# Substitutions in a minibinder against a Kocuria SLOG family protein

Target, a SLOG family protein from Kocuria: MSQASHVLMVTGSRDWDSQAAVTDAISALFDEWLAGPVPVTIPVLISGACPTGADQLAEQVWSQPRFPIHRMLADWEAHGRRAGFVRNQEMVDQAVIARDAGAVVNVIAFADLCKKPDCPQAAQQDLREADHWTPGHFSHGTMHARRAALETGLDVRTIVHPALPPF

Starting minibinder: SKEKVKITTEELKEILRNGIKDKESVRKLYDFLVENVEMTERQTRIAMSVRFYYQVGDMKKVKKILYED

A model of the two together, with the target as the first chain:
């Protein structure tokens, strides 16, 4: 991480299925990096290493040119139900360390609906915050990581799943 | 401290134009350039841009970088 010229931290739903949206978001960021004042020499992805969804799709894009990936696995034995929360905070902490060391750091959150069965927040609506009519609310892990990143002043870009209507 | 050669930007572009056949060759060519050529900041931007855009299939940008400058 201390050698990184540029860092992308990704967070998103384990159910995210749009490869096109992930590729487009990462390509747009790379356009910005390549046009920026710092040459892109060591671009690093910070990933939650979920085997499905946004993490997996972002890792597929990042691995094609063999760019380095910093995988942050949740430690379920150490933290139990809190393991995802702890891992998300560790990801944000690593992104902040990279920024403080001089890297260009960006965060992309891929927001999709929470699909937990019997979720106690199923009646709550993020629609007012997300400006729309998506029934229900967004995935809890994604929104936690996104909020943690925002609180540190990191540059956070939120991509709403393309099947979700802006209506 | 390692001995690397210097090349012109046009020489870099010619190497890339002639050497890239597929996604594997672009990665190998980039690694070769990093190991053997003392690239300027501009040359590094060209090589990294071509490596990334070729890998993700944005051939419009690859063509612009290598053929239209």
């Amino acid at each position: 991480m201390s050698q990184a010229s540029h860092v992308l931290m990704v967070t998103g739903s384990r159910d995210w299925d749009s490869q096109a949206a992930v590729t487009d978001a990462i390509s747009a960021l790379f356009d910005e990096w390549l046009a920026g004042p710092v040459p892109v020499t060591i671009p690093v992805l910070i990933s939650g290493a979920c085997p499905t969804g946004a993490d997996q799709l972002a890792e597929q894009v990042w691995s094609q040119p063999r760019f380095p990936i910093h995988r942050m696995l949740a430690d379920w034995e150490a933290h139990g139900r809190r393991a995802g929360f702890v891992r998300n905070q560790e990801m944000v902490d690593q992104a902040v360390i990279a920024r403080d060391a001089g890297a260009v750091v960006n965060v992309i959150a891929f927001a999709d609906l929470c699909k937990k069965p019997d979720c106690p927040q199923a009646a709550q609506q993020d629609l007012r915050e997300a400006d729309h009519w998506t029934p229900g609310h967004f995935s809890h892990g994604t929104m936690h990581a996104r909020r943690a990143a925002l609180e540190t002043g990191l540059d956070v870009r939120t991509i709403v799943h393309p099947a979700l209507p802006p209506f | 401290s390692k001995e690397k050669v210097k090349i012109t930007t046009e020489e870099l572009k010619e190497i890339l134009r002639n050497g890239i056949k597929d996604k594997e060759s672009v990665r190998k060519l980039y690694d070769f350039l990093v190991e053997n050529v003392e690239m300027t900041e501009r040359q590094t931007r060209i090589a990294m841009s071509v490596r990334f855009y070729y890998q993700v299939g944005d051939m419009k940008k690859v063509k612009k970088i290598l053929y239209e400058d």

All complexes here are computed models, so every binding outcome is a prediction rather than a measurement.

## 1. S49T

S49T is predicted to be tolerated, and the starting design remains the parent. S49, on the binder's third helix, rests against target L34. Threonine keeps the hydroxyl and adds a methyl group, but the variant's placement on the target is too uncertain to show what either touches.

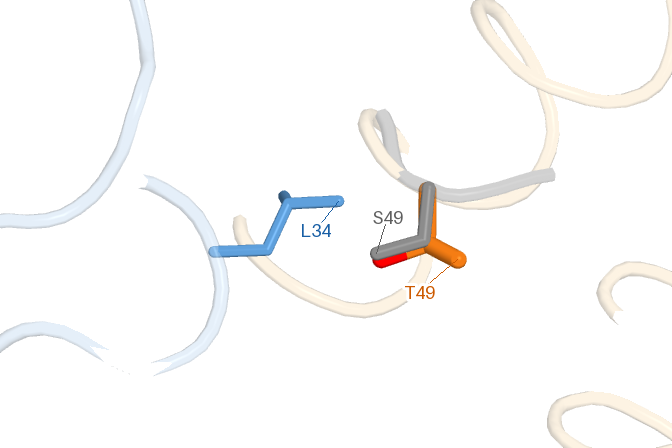
S49T beside target L34, with the old side chain in gray, the new one in orange and the target in blue. Each close-up shows one of several predicted models, with close polar atoms joined by dashes; the text follows the consensus of the predictions, so the two can differ.

## 2. E41Y+K61N

E41Y+K61N gives a poorer predicted binder and is dropped. In the parent, E41 on helix 3 touches target P39, and K61 on helix 4 forms a salt bridge with target D31. Neutral asparagine cannot keep that charge pair, which may contribute. With two substitutions and no reliable model of the complex, the cause stays open.

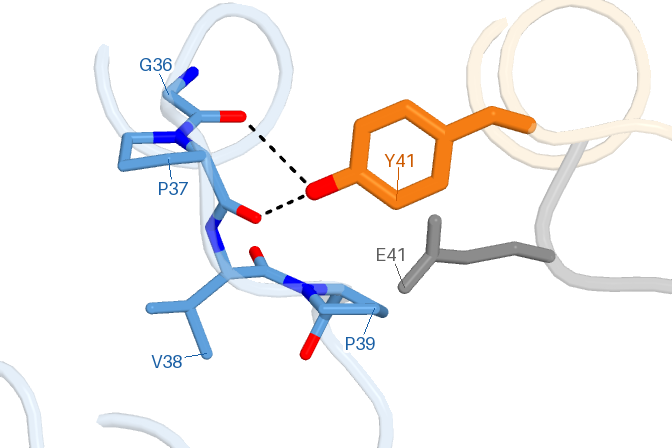
E41Y with target G36, P37, V38 and P39.

## 3. E41G

With E41G, the design is less likely to bind, by the model, so the parent stands. Glycine removes the side chain that lies against target P39 and makes the backbone more flexible. Either effect could matter, but the variant has no dependable pose in which to check.

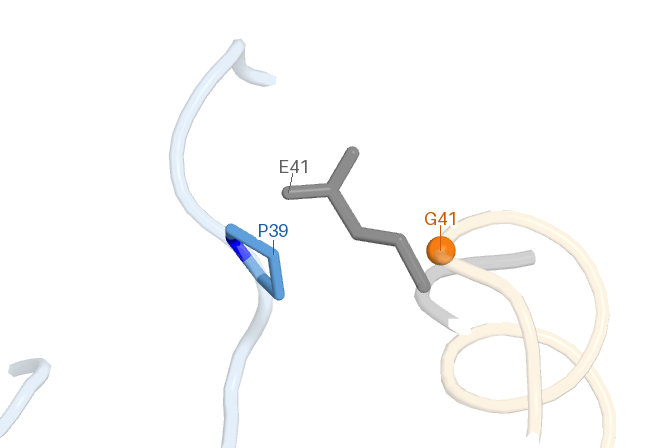
E41G with target P39.

## 4. R27F

R27F is predicted to be strongly advantageous, and this variant becomes the parent. Binder R27, on helix 2, sits against target R66, bringing two positive charges together. Phenylalanine keeps that contact and also reaches target P65. Binder R51 meanwhile trades its contact with P65 for a hydrogen bond to the R66 backbone. The gain plausibly comes from removing repulsion while laying an aromatic ring against the nonpolar parts of this loop.

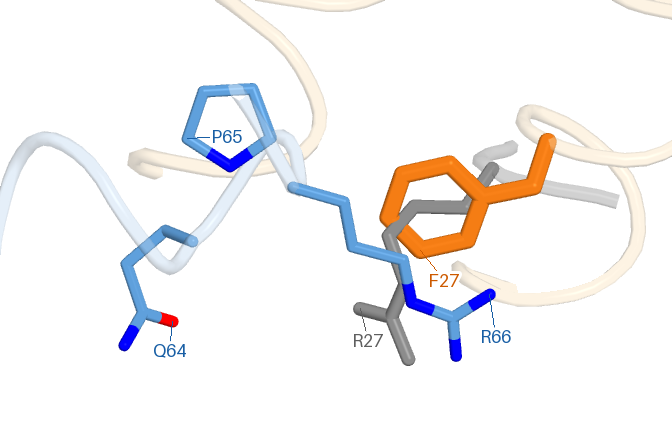
R27F with target Q64, P65 and R66.

## 5. R51Y

The R51Y variant is a poorer predicted binder and is set aside. R51, on helix 3, hydrogen-bonds to the backbone of target P65 and R66 and leans on F67. Tyrosine touches P65 and F67 but keeps only the bond to P65. Binder F27, F52 and Q55 also lose contact with target P65, S27 and Q64, respectively. Arginine's several hydrogen-bond donors probably suit this loop better than a single hydroxyl.

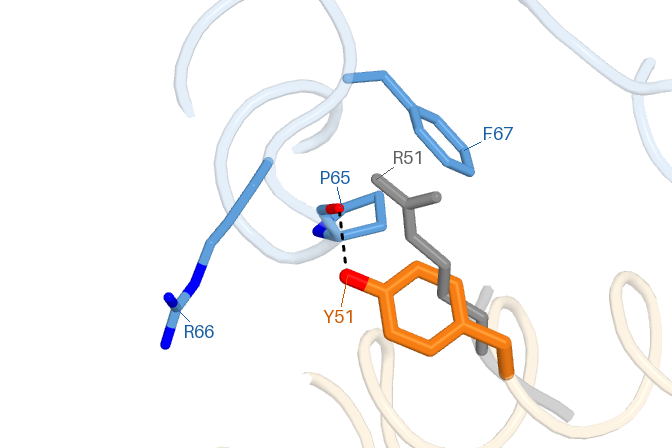
R51Y with target P65, R66 and F67.

## 6. Q55L

Q55L is predicted to be severely damaging and is not kept. At this helix 3 position, glutamine and leucine both lie against target Q64 and P65. Binder K23 gains a hydrogen bond to Q64, while binder R51 loses its bond to the target R66 backbone. An amide may suit this partly polar spot better than a branched hydrocarbon, though the contacts hardly explain so large an effect.

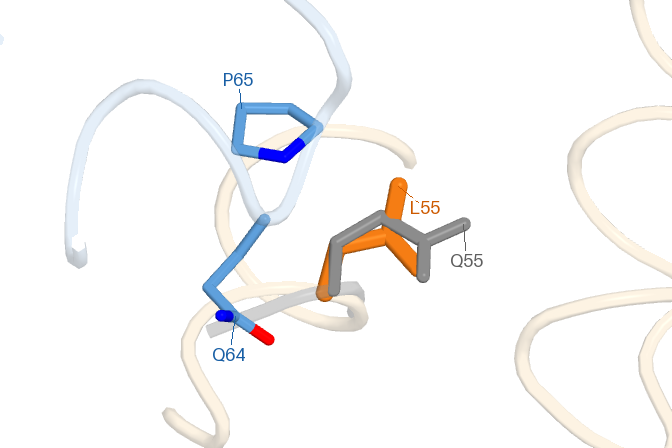
Q55L with target Q64 and P65.

## 7. E41M

By the model, E41M leaves the design about as likely to bind, and the parent is unchanged. Methionine meets target P39 just as glutamate does. This suggests that the contact relies on the side chain's carbon atoms and has little need of a negative charge.

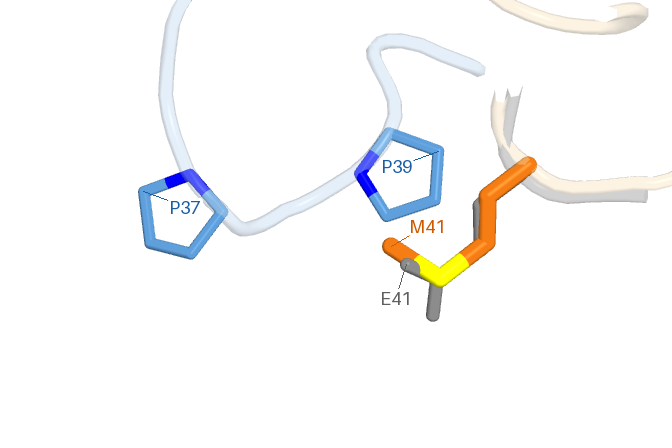
E41M with target P37 and P39.

## 8. M48L

M48L makes a much poorer predicted binder, so methionine stays. In the parent, M48 extends from helix 3 into a largely hydrophobic patch formed by target F30, L34, V40, T41 and F67. Leucine no longer reaches L34 or T41, and binder Y53 also comes away from L34. The two side chains are similar in size, so the difference is probably shape: flexible, unbranched methionine can follow a surface that leucine cannot.

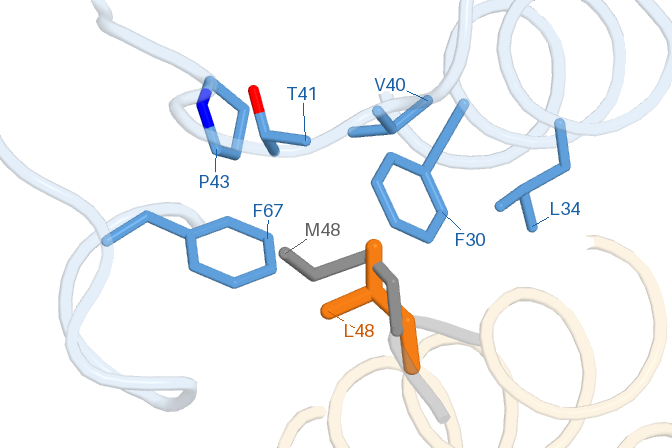
M48L with target F30, L34, V40, T41, P43 and F67.

## 9. E24Y

The model finds the E24Y variant far less likely to bind, and it is discarded. E24, on helix 2, forms a salt bridge with target R66, whereas tyrosine makes no lasting contact with the target. Loss of the charge pair is the likely cause. Together with R27F, this suggests that the charge the binder presents to R66 matters a great deal.

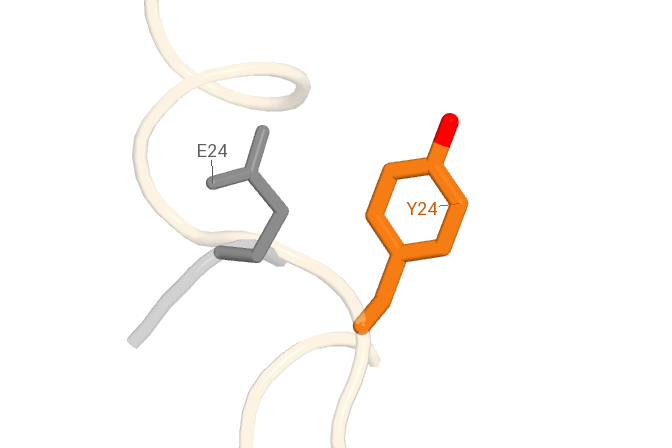
E24Y, with the parent binder laid onto the new pose and no target residue near enough to draw.

## 10. S49G

S49G yields a better predicted binder and is carried forward in the new parent. Serine sits against target L34, while glycine only grazes it. Glycine usually destabilizes a helix, and no added contact explains the gain. One possibility is that removing the side chain lets helix 3 settle more comfortably beside L34.

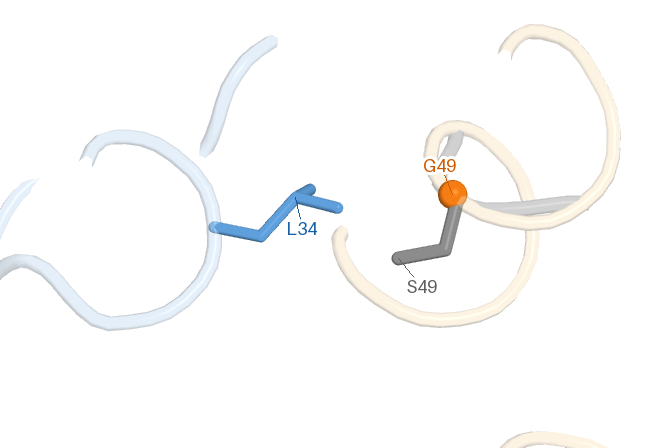
S49G with target L34.

## 11. M48W

M48W is predicted to be damaging, and the parent is retained. Methionine in this parent touches target F30, V40, T41, P43 and F67. Tryptophan keeps only F67, and binder R51 loses its hydrogen bond to the target R66 backbone. The rigid indole seems unable to sit where methionine does. As with leucine, hydrophobic character alone appears insufficient.

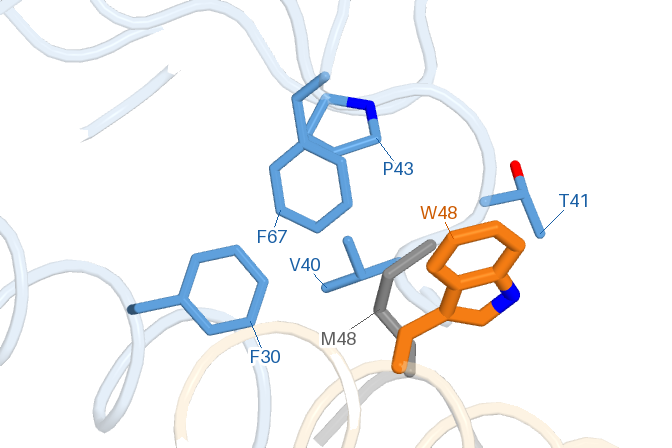
M48W with target F30, V40, T41, P43 and F67.

## 12. R45N+V56I

The R45N+V56I variant is more likely to bind, by the model, and takes over as parent. Both positions are on helix 3. R45 hydrogen-bonds to the backbone of target L34, G36 and P37; the shorter asparagine bonds to the backbone of L34 and V40 and rests against L34. V56 only brushes target V61 and Q64, while the larger isoleucine makes fuller contact with Q64.

Nearby, binder F52 reaches target V61, and binder Y53 exchanges its L34 contact for a hydrogen bond to the target S27 backbone. Either substitution could improve the fit, and neither is tested alone.

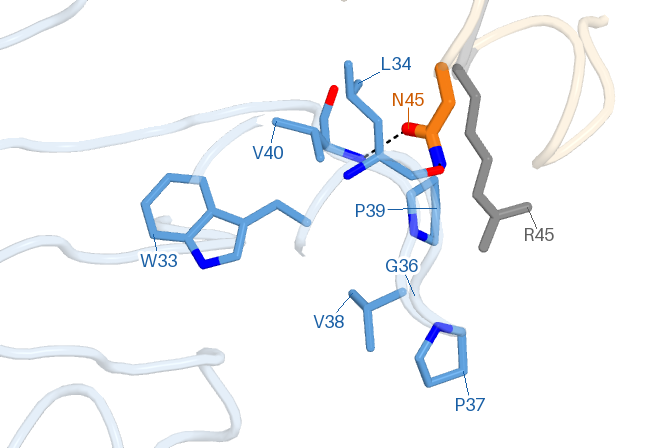
R45N with target W33, L34, G36, P37, V38, P39 and V40.

## 13. N45V+R51W

N45V+R51W is predicted to be highly damaging and goes no further. Valine still touches target L34, but its side chain cannot hydrogen-bond to the backbone of L34 or V40. Tryptophan retains the interactions with target P65 and F67 but, like tyrosine, lacks the bond to R66.

Binder T44, M48 and F52 lose contact with target P39, P43 and I26, respectively, although binder K23 gains a bond to target Q64 and M48 reaches L34. The missing backbone hydrogen bonds are a plausible cause, with each substitution's share unknown.

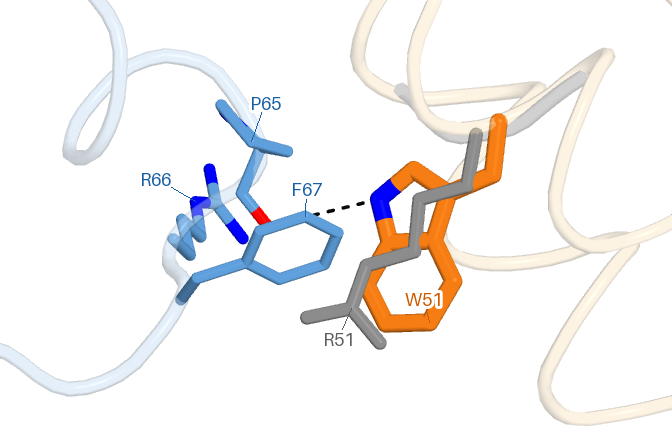
R51W with target P65, R66 and F67.

## 14. E41W+F52W

As a predicted binder, E41W+F52W is about level with the parent, which stays. W41 extends from target P39 to G36 and P37. Binder F52, on helix 3, already lies against target I26, S27, F30, V61 and F67; tryptophan adds W62, P65 and a hydrogen bond to S27.

Other gains include a bond from binder N45 to the target G36 backbone. However, binder R51 loses its bond to target R66, and binder M48 and I56 part from target P43 and Q64. These changes may cancel, so a wider footprint need not improve the prediction.

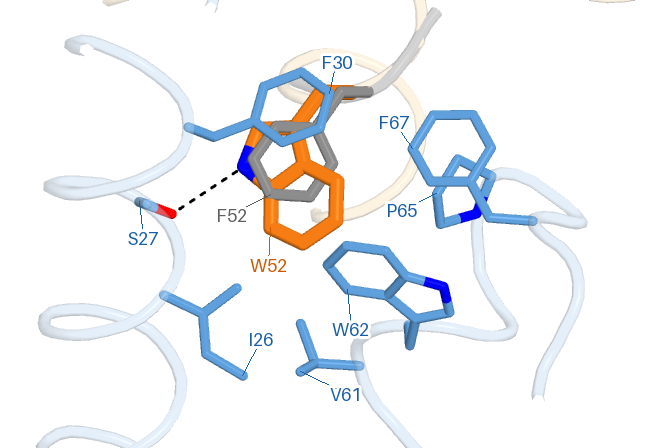
F52W with target I26, S27, F30, V61, W62, P65 and F67.

## 15. E41P

E41P is predicted to be tolerated but is not adopted. Proline preserves glutamate's contact with target P39. It often disrupts helices, but position 41 lies toward the start of helix 3, where its ring is probably easier to accommodate. Quite different side chains seem able to supply this contact, although glycine cannot.

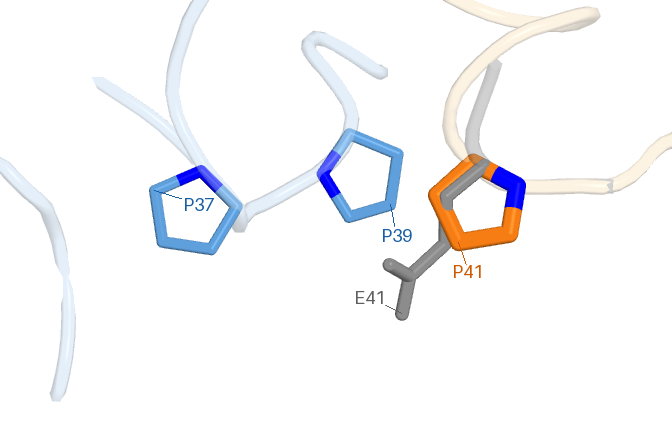
E41P with target P37 and P39.

## 16. E24H+G49L

E24H+G49L leaves the design much less likely to bind, by the model, and both substitutions are dropped. Histidine gives up the salt bridge to target R66 and finds no stable partner. Leucine presses against target F30 and L34, where glycine only skims L34. Binder T44 loses target P39, and binder N45 and R51 lose their bonds to the backbone of target L34 and R66.

The broken charge pair echoes E24Y, and leucine may also wedge helix 3 out of position. This variant cannot separate the two effects.

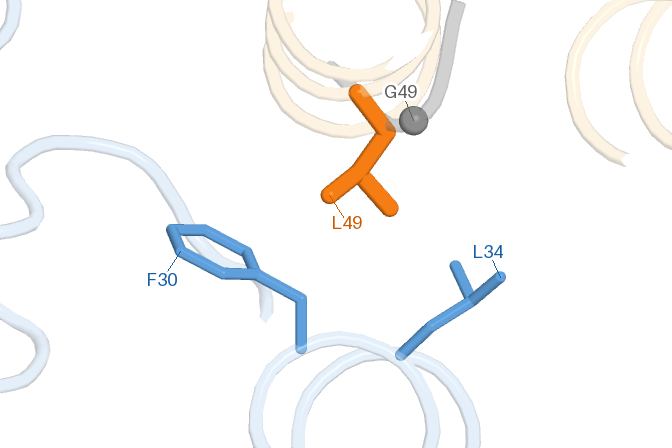
G49L with target F30 and L34.

## 17. T44Q

The model rates T44Q about as likely to bind as the parent, so threonine is kept. T44, on helix 3, touches target P39. Glutamine holds that contact, reaches target T41 and hydrogen-bonds to the V40 backbone. The cost of ordering a longer polar side chain and removing its water may offset these additions.

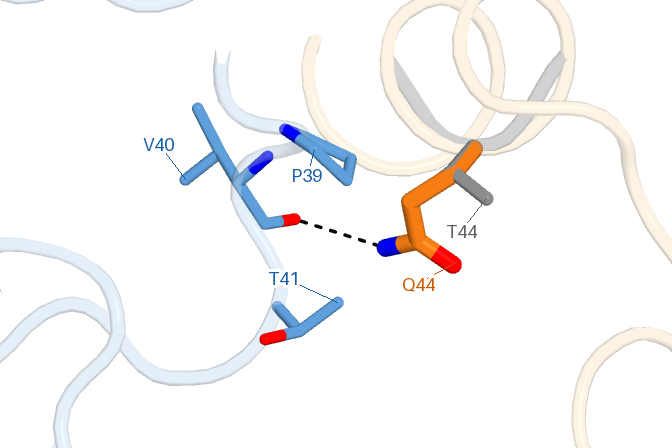
T44Q with target P39, V40 and T41.

## 18. Y53F

Y53F gives a comparable predicted binder and does not replace the parent. Y53, on helix 3, hydrogen-bonds to target D31 and the S27 backbone. Phenylalanine lacks the hydroxyl but lies against both residues, and binder F52 gains contact with target P65. The hydrogen bonds seem to bring little net benefit, perhaps because water can satisfy the same groups.

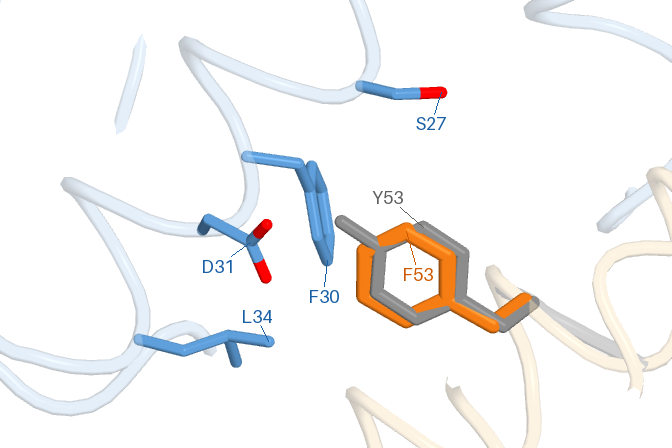
Y53F with target S27, F30, D31 and L34.

## 19. Y53S

Y53S is predicted to be tolerated, again leaving the parent in place. Serine loses tyrosine's bonds to target S27 and D31 and has no persistent target contact. Binder M48 gains target L34, while binder I56 loses target Q64. Read alongside Y53F, this suggests that neither the hydroxyl nor the ring of tyrosine is essential here.

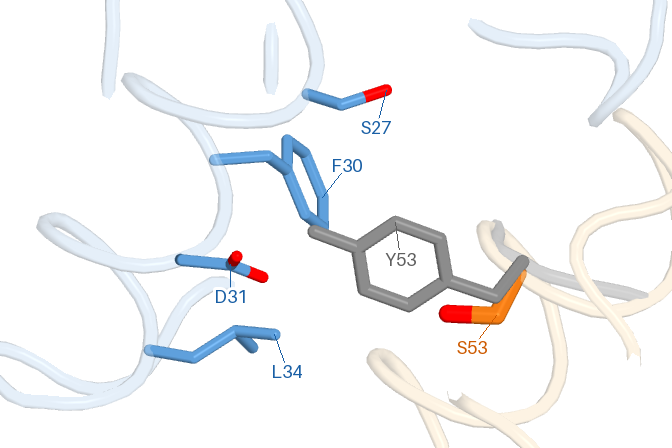
Y53S with target S27, F30, D31 and L34.

## Final design

The best design is variant 12, which carries R27F+R45N+S49G+V56I relative to the start. It is a far better predicted binder than the starting design, and its interface is modelled with confidence.

Final minibinder: SKEKVKITTEELKEILRNGIKDKESVFKLYDFLVENVEMTERQTNIAMGVRFYYQIGDMKKVKKILYED

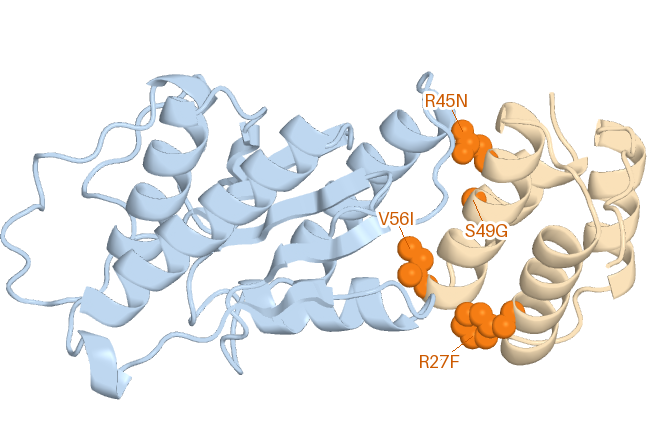
The whole final complex, with the target in pale blue, the binder in pale orange and the side chains that differ from the start as orange spheres.

## What this target wants from a binder

The predictions favor a helix that presents M48 and F52 to the hydrophobic surface around target F30 and F67. Position 48 does best with flexible methionine, and both leucine and tryptophan fare worse. Position 52 carries an aromatic ring, with tryptophan tolerated alongside E41W. Glycine is preferred at position 49, beside target L34. Bulk there is suspect, though leucine is tested only with E24H.

Around target Q64, P65 and R66, the predictions favor a negative charge at binder position 24, an uncharged aromatic at 27, arginine at 51 to bond with the loop backbone, and glutamine at 55. Near the other target loop, binder N45 bonds to the backbone of L34 and V40. It is favored as a pair with I56, which rests on target Q64.

Binder positions 41, 44 and 53 are more permissive, and added contacts there bring no clear predicted gain, though glycine at 41 is unfavorable. Keeping the salt bridge from binder K61 to target D31 is prudent, but its contribution is not isolated. The main things to avoid are a positive charge at 27, loss of the acid at 24, branching or bulk at 48, an aromatic at 51 and leucine at 55.